Engineer: The target is a bacterial lipocalin-like domain-containing protein, and the binder is a 72-residue minibinder.
Target sequence: MKLKLFFMIALFFLFAGCEYETSLTDEHKIPVDKAVLGLWEAVPEKKRVSDPKDRVSDSEERLMVLKYTDTEYIVHYPTGDEGFYFKGYPIRIGGISCVQIQLIGDSNGDIKSGDRKYHVVSYQFVNGELEIKTMNTDLVDKNIKDRNKLKTAFLKNKNKGELFTNPVRFKRAVKKS
Starting binder sequence: MKLDKELKKELKKLAKEIADKNPEKKESLEEFFEVLEDFMEEYDEIYETAAKNFAKILVSLMKEMLEKLKKK

Modelled complex:
Amino acid sequence: MKLKLFFMIALFFLFAGCEYETSLTDEHKIPVDKAVLGLWEAVPEKKRVSDPKDRVSDSEERLMVLKYTDTEYIVHYPTGDEGFYFKGYPIRIGGISCVQIQLIGDSNGDIKSGDRKYHVVSYQFVNGELEIKTMNTDLVDKNIKDRNKLKTAFLKNKNKGELFTNPVRFKRAVKKS
Amino acid sequence: MKLDKELKKELKKLAKEIADKNPEKKESLEEFFEVLEDFMEEYDEIYETAAKNFAKILVSLMKEMLEKLKKK
């Protein structure tokens, strides 16, 4: 019996609920942040202990962030055979620093460029942990297909604290002994 | 965990072609492969299938980058 299916379903709901049909911009000129590079482990949500059989070990839900070019990341999350692969690049729009994400592959291989979906995330460090939030589809309609309209919707909401939501926390992976 | 030798050879060929057309990407790609190889070596047991799949996705992505550079 594979408890990893539960992980993939939970991760899928987060990304499927937040994906967009286009990017805010295709331009990537901001250098990647070296502080986010490397291997990270998801910090468990508190009170997940009610039924341990429903849960894969939290150390198996790892995030790998690599510098692909000076201005682009490659991300594998969760790491392992059933994970998703993303290309990411820092952007700054309306004074808001965030990261444009593009889904580029999964366990079946690469996703053709015409079928790729997009996400926008923000991050910050909280007590040495990496906190990642995703753009709120209740504020910025995920059905917008026109880039200029998407950017306008983003800018309309730039001063709202909930523009990015659904935080997930990561700590740097501990080396194996 | 080691990249498939044929996939690794193809990735190195693509990286060279990309660097020839855009020298500023050479150092970034070399750094990327060094980090990737260190990561895969540490997690060899868990990532065997993922490493092969990742290499195929990287080939596809680097071919896209090369095509964009050729059309400029």
Computation, not experiment, supplies both the structures and every call on whether a mutation raises, lowers or preserves binding.

Engineer: The first design changes one residue in the binder's helix 3, N53→T. N53 makes only marginal contact with the target's Y85, D106 and S107. Is it true that N53→T would leave binding to the target unaffected?

Analyst: No, binding is predicted to rise, and by a large margin, so T53 enters the baseline. T53 now packs against the target's S107. Nearby, the binder's Y47 gains a hydrogen bond to H76, while A50 gives up a backbone hydrogen bond to D81. A likely reason is that threonine's methyl group gives this spot some nonpolar contact that asparagine lacks.

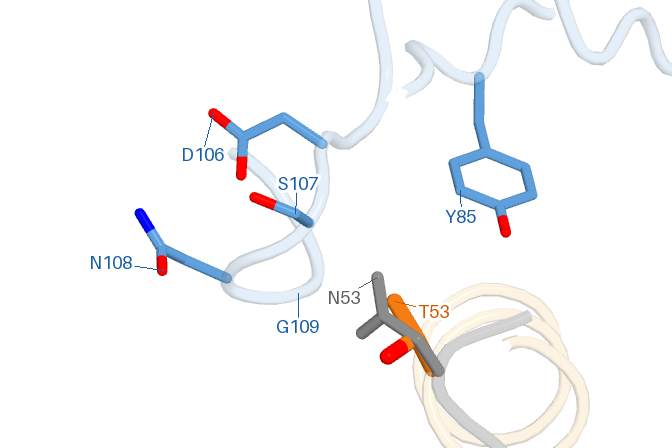
Close-up of N53→T with the target's Y85, D106, S107, N108 and G109; the old side chain is gray, the new one orange and the target's residues blue. Dashes in these pictures mark polar contacts in a single prediction; the discussion ignores those that don't recur across predictions.

Engineer: Next is A50→V, also in helix 3. A50 sits close to the target's G80, D81 and Y85 but makes little of them. Could A50→V weaken the interaction with the target?

Analyst: Yes, it likely weakens it; the prediction is plainly worse, and the baseline keeps A50. V50 does reach more of the target, packing against H76 and D81, but Y47 loses its hydrogen bond to H76. That loss may outweigh the added contact, since valine brings bulk here and no polar group.

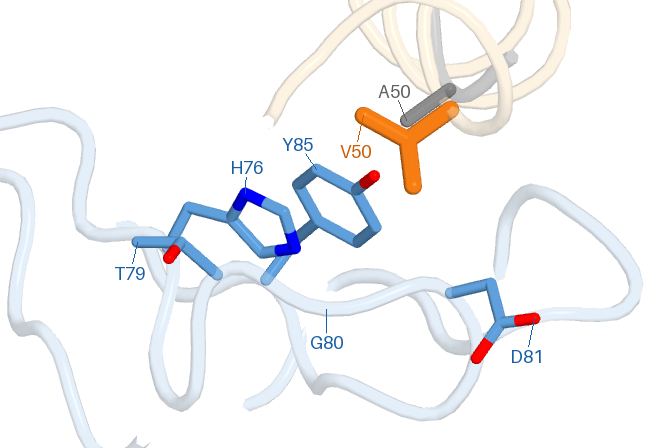
Close-up of A50→V with the target's H76, T79, G80, D81 and Y85.

Engineer: Now two helix 3 mutations together, T53→Y and L61→Y. In the baseline, T53 packs against the target's S107, and L61 against Y68, I74 and I104. Does the pair cost us anything in binding to the target?

Analyst: Yes, binding is predicted to be lost, and heavily, so neither tyrosine is kept. The model can't settle on how this design sits against the target, which leaves no new contacts to read. Tyrosine is much larger than threonine and puts a hydroxyl where leucine was wholly nonpolar, so crowding or a buried polar group may be to blame. The pair doesn't show which mutation matters more.

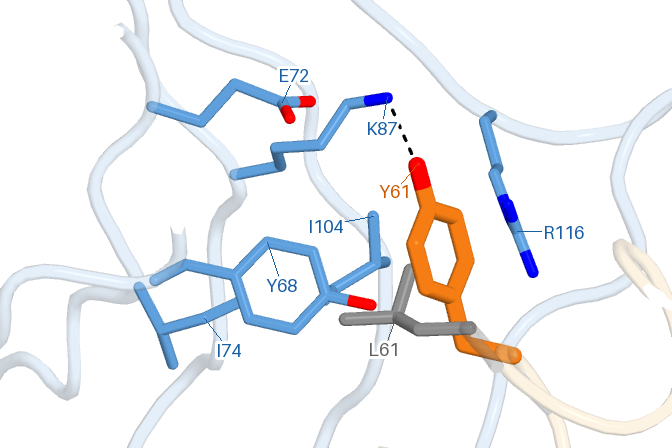
Close-up of L61→Y with the target's Y68, E72, I74, K87, I104 and R116.

Engineer: The next design pairs F39→V in helix 2 with I57→M in helix 3. F39 packs against the target's L39 and M64. I57 covers Y85, I104, G105, G109 and D110. Is it true that these two mutations would leave binding to the target unaffected?

Analyst: No, binding is predicted to drop sharply, and the baseline stands. Here too the modelled complex is too uncertain to give contacts. Valine is much smaller than phenylalanine, so lost coverage of L39 and M64 is one plausible cause, but I57→M came along with it and its share is unknown.

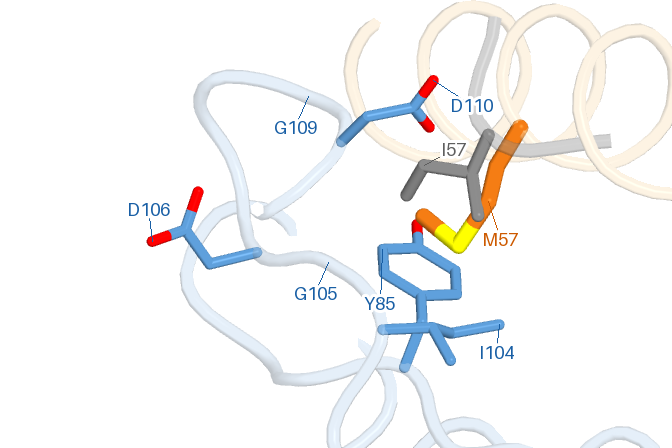
Close-up of I57→M with the target's Y85, I104, G105, D106, G109 and D110.

Engineer: Then Y43→F, in the loop between helices 2 and 3, together with F54→H in helix 3. Y43 packs against the target's L39, and F54 against M64, L66, I74 and Y85. Could this pair weaken the interaction with the target?

Analyst: Yes, it likely weakens it, and by a lot; both positions revert. No dependable placement comes out of the model. Histidine is smaller and more polar than phenylalanine, which probably suits a largely nonpolar patch poorly, though this design alone can't separate F54→H from Y43→F.

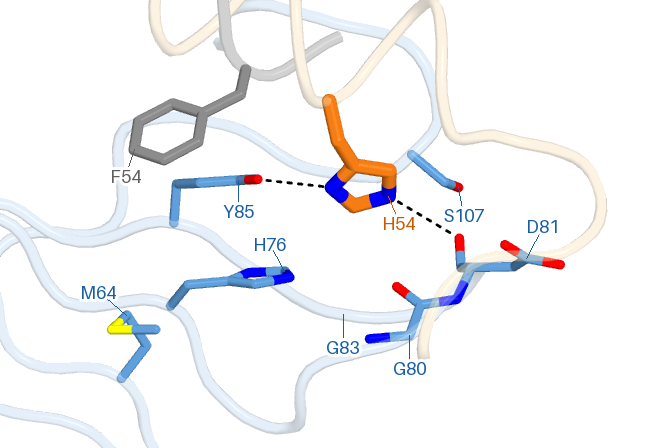
Close-up of F54→H with the target's M64, H76, G80, D81, G83, Y85 and S107.

Engineer: Two neighbors at the start of helix 3 change next: T49→N and A50→H. T49 hydrogen-bonds to the target's D81, while A50 still only grazes G80, D81 and Y85. Does this design cost us anything in binding to the target?

Analyst: No cost; predicted binding holds at about the baseline's level. With no gain, the baseline isn't replaced. N49 is left with only slight contact to D81. H50 packs against H76 and P78, its side chain hydrogen-bonds to the backbone of G80, and its own backbone hydrogen-bonds to Y85. Y47, however, loses its hydrogen bond to H76. Polar contacts gained and lost may roughly cancel.

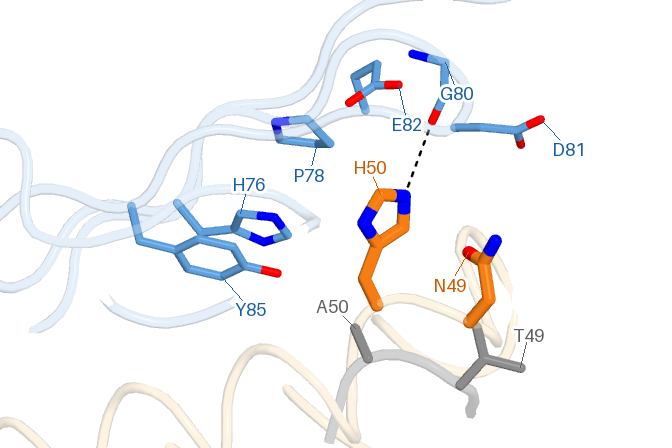
Close-up of A50→H and T49→N with the target's H76, P78, G80, D81, E82 and Y85.

Engineer: Now E64→L, toward the far end of helix 3. E64 forms a salt bridge with the target's R116. Is it true that E64→L would leave binding to the target unaffected?

Analyst: No, binding is predicted to drop steeply, and E64 stays in the baseline. The model no longer finds a trustworthy arrangement of the two proteins. Leucine has no charge to offer R116, so losing the salt bridge is the likely reason, and this time no other mutation clouds the picture.

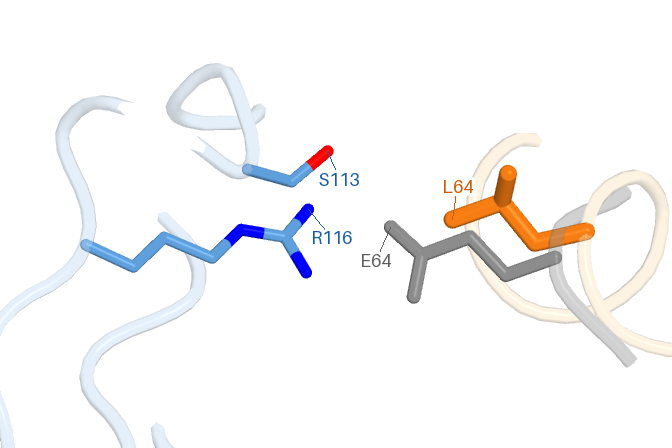
Close-up of E64→L with the target's S113 and R116.

Engineer: Next, L36→F in helix 2 with M62→F in helix 3. Both old residues sit at the margin: L36 lightly touches the target's L66, and M62 lightly touches Y68. Could these two mutations weaken the interaction with the target?

Analyst: Yes, they likely weaken it, to a plain but not drastic degree, so the baseline is unchanged. F62 now packs against Y68, while F36 touches L66 no better than leucine did. The contacts don't explain the decline. It shows that an extra aromatic contact isn't a gain by itself, and the pair leaves open which phenylalanine does the harm.

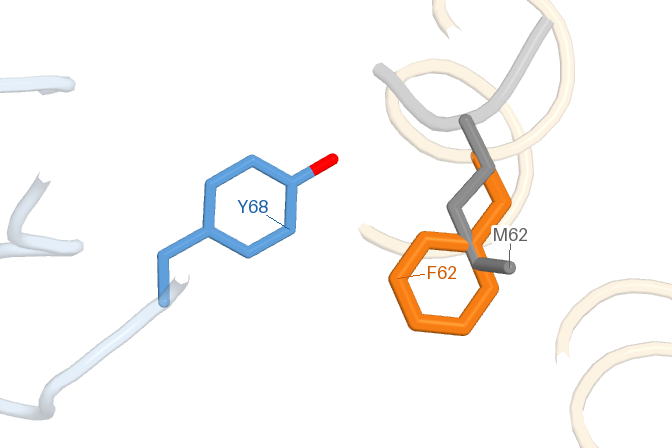
Close-up of M62→F with the target's Y68.

Engineer: This design joins E42→L in helix 2 with T53→V in helix 3. E42 packs against the target's K175 and forms a salt bridge with it; T53 packs against S107. Does the pair cost us anything in binding to the target?

Analyst: Yes, a large loss of binding is predicted, and the baseline keeps both original residues. L42 has no steady contact with the target, whereas V53 packs against Y85 as well as S107. The uncharged leucine can't replace the salt bridge to K175, which is the clearest loss, but V53 can't be cleared while the two are combined. Y43 also loses its packing on L39, and Y47 its hydrogen bond to H76.

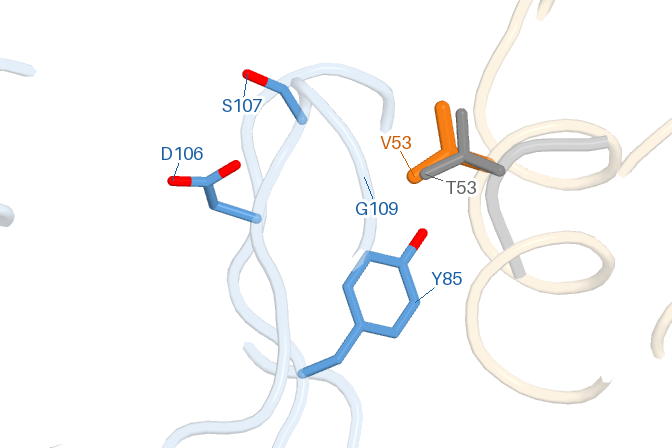
Close-up of T53→V with the target's Y85, D106, S107 and G109.

Engineer: A single mutation now, L58→F in helix 3. L58 makes slight contact with the target's I74. Is it true that L58→F would leave binding to the target unaffected?

Analyst: No, binding is predicted to fall a long way, and L58 remains. The computed pose is unreliable, so the new ring's surroundings can't be described. Phenylalanine is bulkier than leucine, and there may be no room for it.

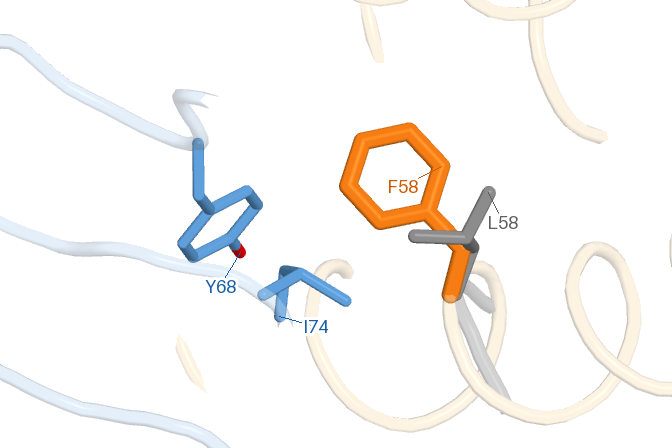
Close-up of L58→F with the target's Y68 and I74.

Engineer: At the same position, against the same baseline, consider L58→Y. The old residue is again the leucine lying lightly against I74. Could L58→Y weaken the interaction with the target?

Analyst: Yes, it likely weakens it, again by a wide margin, and the leucine is retained. As with phenylalanine, the model gives no pose worth reading. Both replacements are large aromatics, so size is the simplest shared explanation.

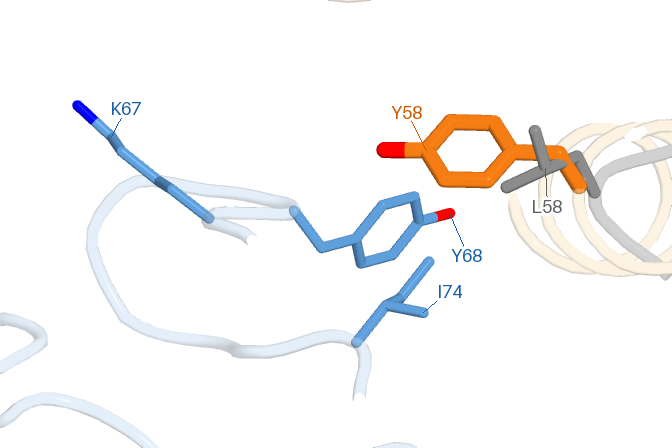
Close-up of L58→Y with the target's K67, Y68 and I74.

Engineer: Next come E31→P in helix 2 and Y47→W at the start of helix 3. E31 is barely in contact with the target's K67. Y47 packs against M64 and H76 and hydrogen-bonds to H76. Does this design cost us anything in binding to the target?

Analyst: Yes, much of the binding is predicted to go, and neither mutation is carried forward. P31 has no lasting contact with the target. W47 shifts to R62, T79 and G80, giving up M64 and the hydrogen bond to H76. That lost polar contact may contribute, but proline also tends to disrupt helices, so the blame can't be assigned.

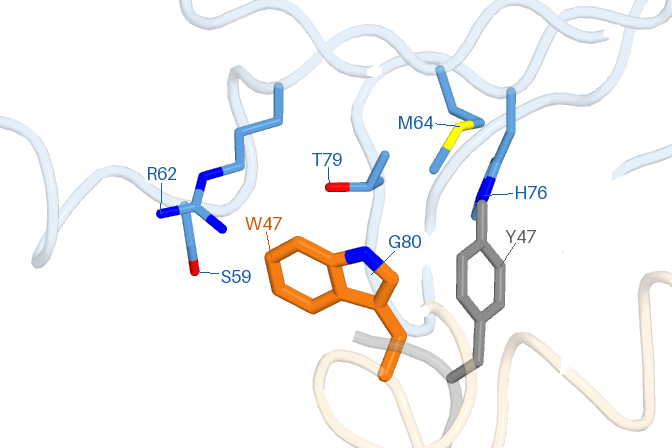
Close-up of Y47→W with the target's S59, R62, M64, H76, T79 and G80.

Engineer: Two helix 3 mutations again, A50→E and I57→V. A50 has only faint contact with the target's G80, D81 and Y85. I57 packs against Y85, I104, G105, G109 and D110. Is it true that the pair would leave binding to the target unaffected?

Analyst: No, binding is predicted to rise, by a clear margin, and both mutations join the baseline. E50 packs against H76 and hydrogen-bonds to Y85. V57 keeps Y85, I104 and D110 but leaves the two glycines. There are losses too, including E42's salt bridge with K175 and T49's hydrogen bond to D81. E50's new polar contact is a reasonable explanation, though the pair doesn't isolate it from I57→V.

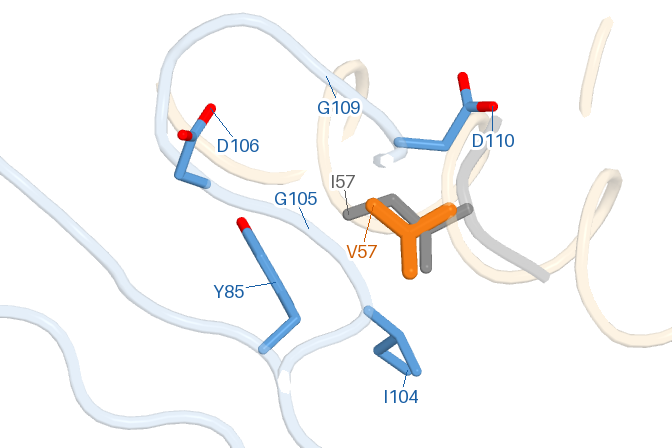
Close-up of I57→V with the target's Y85, I104, G105, D106, G109 and D110.

Engineer: From that new baseline, I46→L and T53→I, both in helix 3. I46 packs against the target's R62 and P78, and T53 against Y85 and S107. Could this pair weaken the interaction with the target?

Analyst: Yes, it likely weakens it severely, so the baseline holds. L46 loses steady contact with the target, while I53 touches the same two residues as threonine did. E42 also stops packing against L39 and K175. The lost contacts around I46 and E42 fit the decline, but a harmful effect of the larger, fully nonpolar I53 isn't excluded.

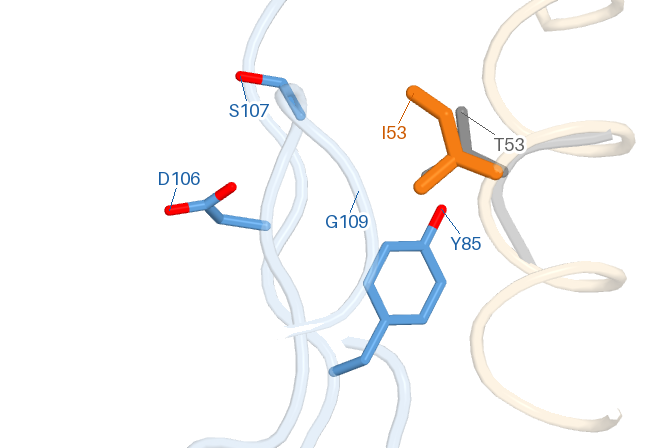
Close-up of T53→I with the target's Y85, D106, S107 and G109.

Engineer: Now S28→V near the start of helix 2, with L61→V in helix 3. S28 has no steady contact with the target in the baseline. L61 packs against Y68, I74 and I104. Does the pair cost us anything in binding to the target?

Analyst: No, it is predicted to gain binding, plainly so, and both valines enter the baseline. V28 packs against K67 and T69, and neighboring L29 picks up Y68. V61 is left with I104 alone. The likely benefit is the nonpolar contact valine adds where serine had none, but the two mutations aren't tested apart.

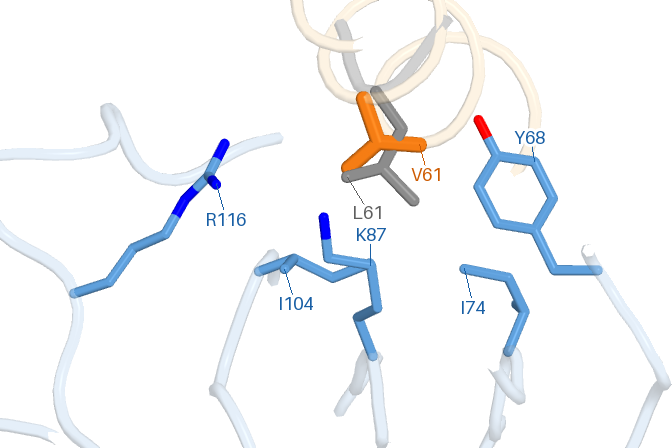
Close-up of L61→V with the target's Y68, I74, K87, I104 and R116.

Engineer: Next, E30→N in helix 2 with Y43→F in the loop. E30 doesn't hold on to anything on the target. Y43 packs against L39 and R62. Is it true that these mutations would leave binding to the target unaffected?

Analyst: Yes, essentially unaffected, by prediction, and the baseline isn't replaced. N30 is as idle as E30 was. F43 keeps L39 and R62 and adds A173. The tyrosine's hydroxyl has no listed hydrogen bond to the target in the baseline, so removing it probably costs little.

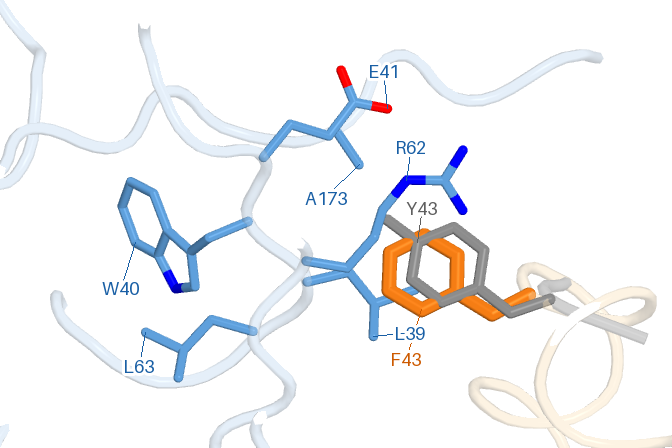
Close-up of Y43→F with the target's L39, W40, E41, R62, L63 and A173.

Engineer: Then F39→Y on its own, in helix 2. F39 packs against the target's G38, L39, M64 and L66. Could F39→Y weaken the interaction with the target?

Analyst: Unlikely; it should stay similar, and F39 remains in the baseline. Y39 packs against the same four residues, and Y43's side chain gains a hydrogen bond to the backbone of W40. Both residues are aromatic and similar in size, which probably explains the near-even result.

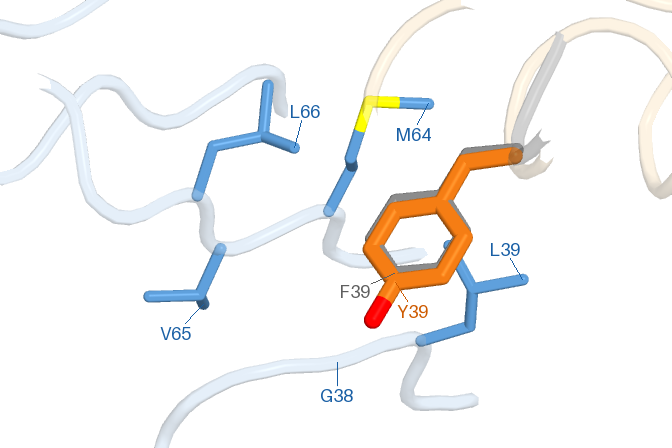
Close-up of F39→Y with the target's G38, L39, M64, V65 and L66.

Engineer: And Y43→F without a partner mutation? Y43 still packs against the target's L39 and R62. Does Y43→F cost us anything in binding to the target?

Analyst: No cost; predicted binding holds at about the same level, and the baseline stays as it is. F43 again keeps L39 and R62 and gains A173. The ring appears to do the work here, with the hydroxyl optional.

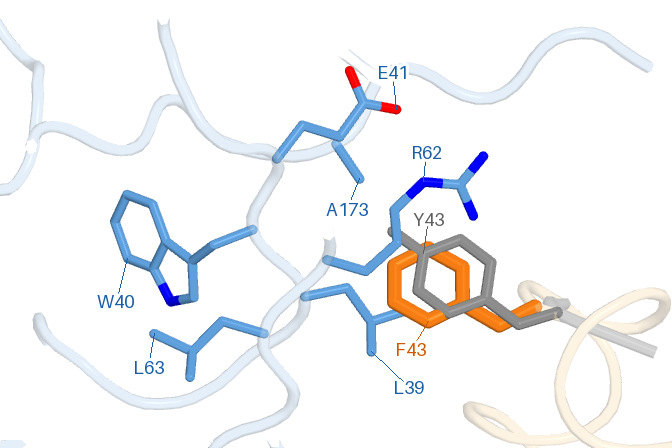
Close-up of Y43→F with the target's L39, W40, E41, R62, L63 and A173.

Engineer: Which design comes out best overall, and what does it teach about this target?

Analyst: The best is the baseline carrying S28→V, A50→E, N53→T, I57→V and L61→V, predicted to bind far better than the start.
Final binder sequence: MKLDKELKKELKKLAKEIADKNPEKKEVLEEFFEVLEDFMEEYDEIYETEAKTFAKVLVSVMKEMLEKLKKK

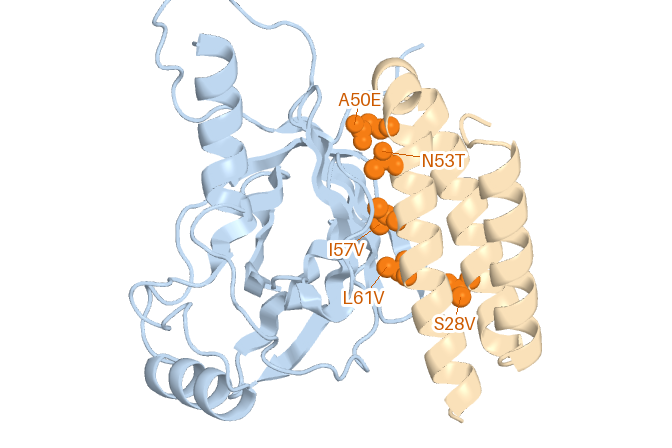
The whole final complex, target pale blue and binder pale orange, with the side chains that differ from the start as orange spheres.

Analyst: The predictions favor a binder that lays a nonpolar face across the target's strands and places polar or charged groups around it. At the center, F54 covers M64, I74, H76 and Y85, and F39 covers G38, L39, M64 and L66. Position 39 accepts either phenylalanine or tyrosine. Position 43 does too, which makes F54→H the likelier culprit in its failed pairing with Y43→F, although that pair was tried on an earlier baseline.

Size needs care. L58 lies against I74, and both aromatic replacements, each tested alone, are predicted to be very costly. Position 53 favors threonine over asparagine; valine, isoleucine and tyrosine appear there only in pairs that fail, so the warning against them is tentative. Valines at 28, 57 and 61 belong to improved pairs, but their separate contributions are unknown.

Charge and polarity matter at the edges. E64 should stay acidic to pair with the target's R116, the best-isolated lesson of this kind. E42, near K175 and K176, is probably best left acidic as well. Position 50 seems to want a side chain that can hydrogen-bond: glutamate is in an improved pair, histidine in a neutral one, and valine alone is worse. Y47 offers both a ring and a hydrogen bond to H76, and tryptophan looks like a poor substitute, though it was tested only alongside a proline.

So the predictions favor keeping the nonpolar core, matching the target's basic residues with acids, and avoiding added bulk where the fit is already close. More contacts alone are a poor guide: A50→V gains some and is still predicted to bind less well.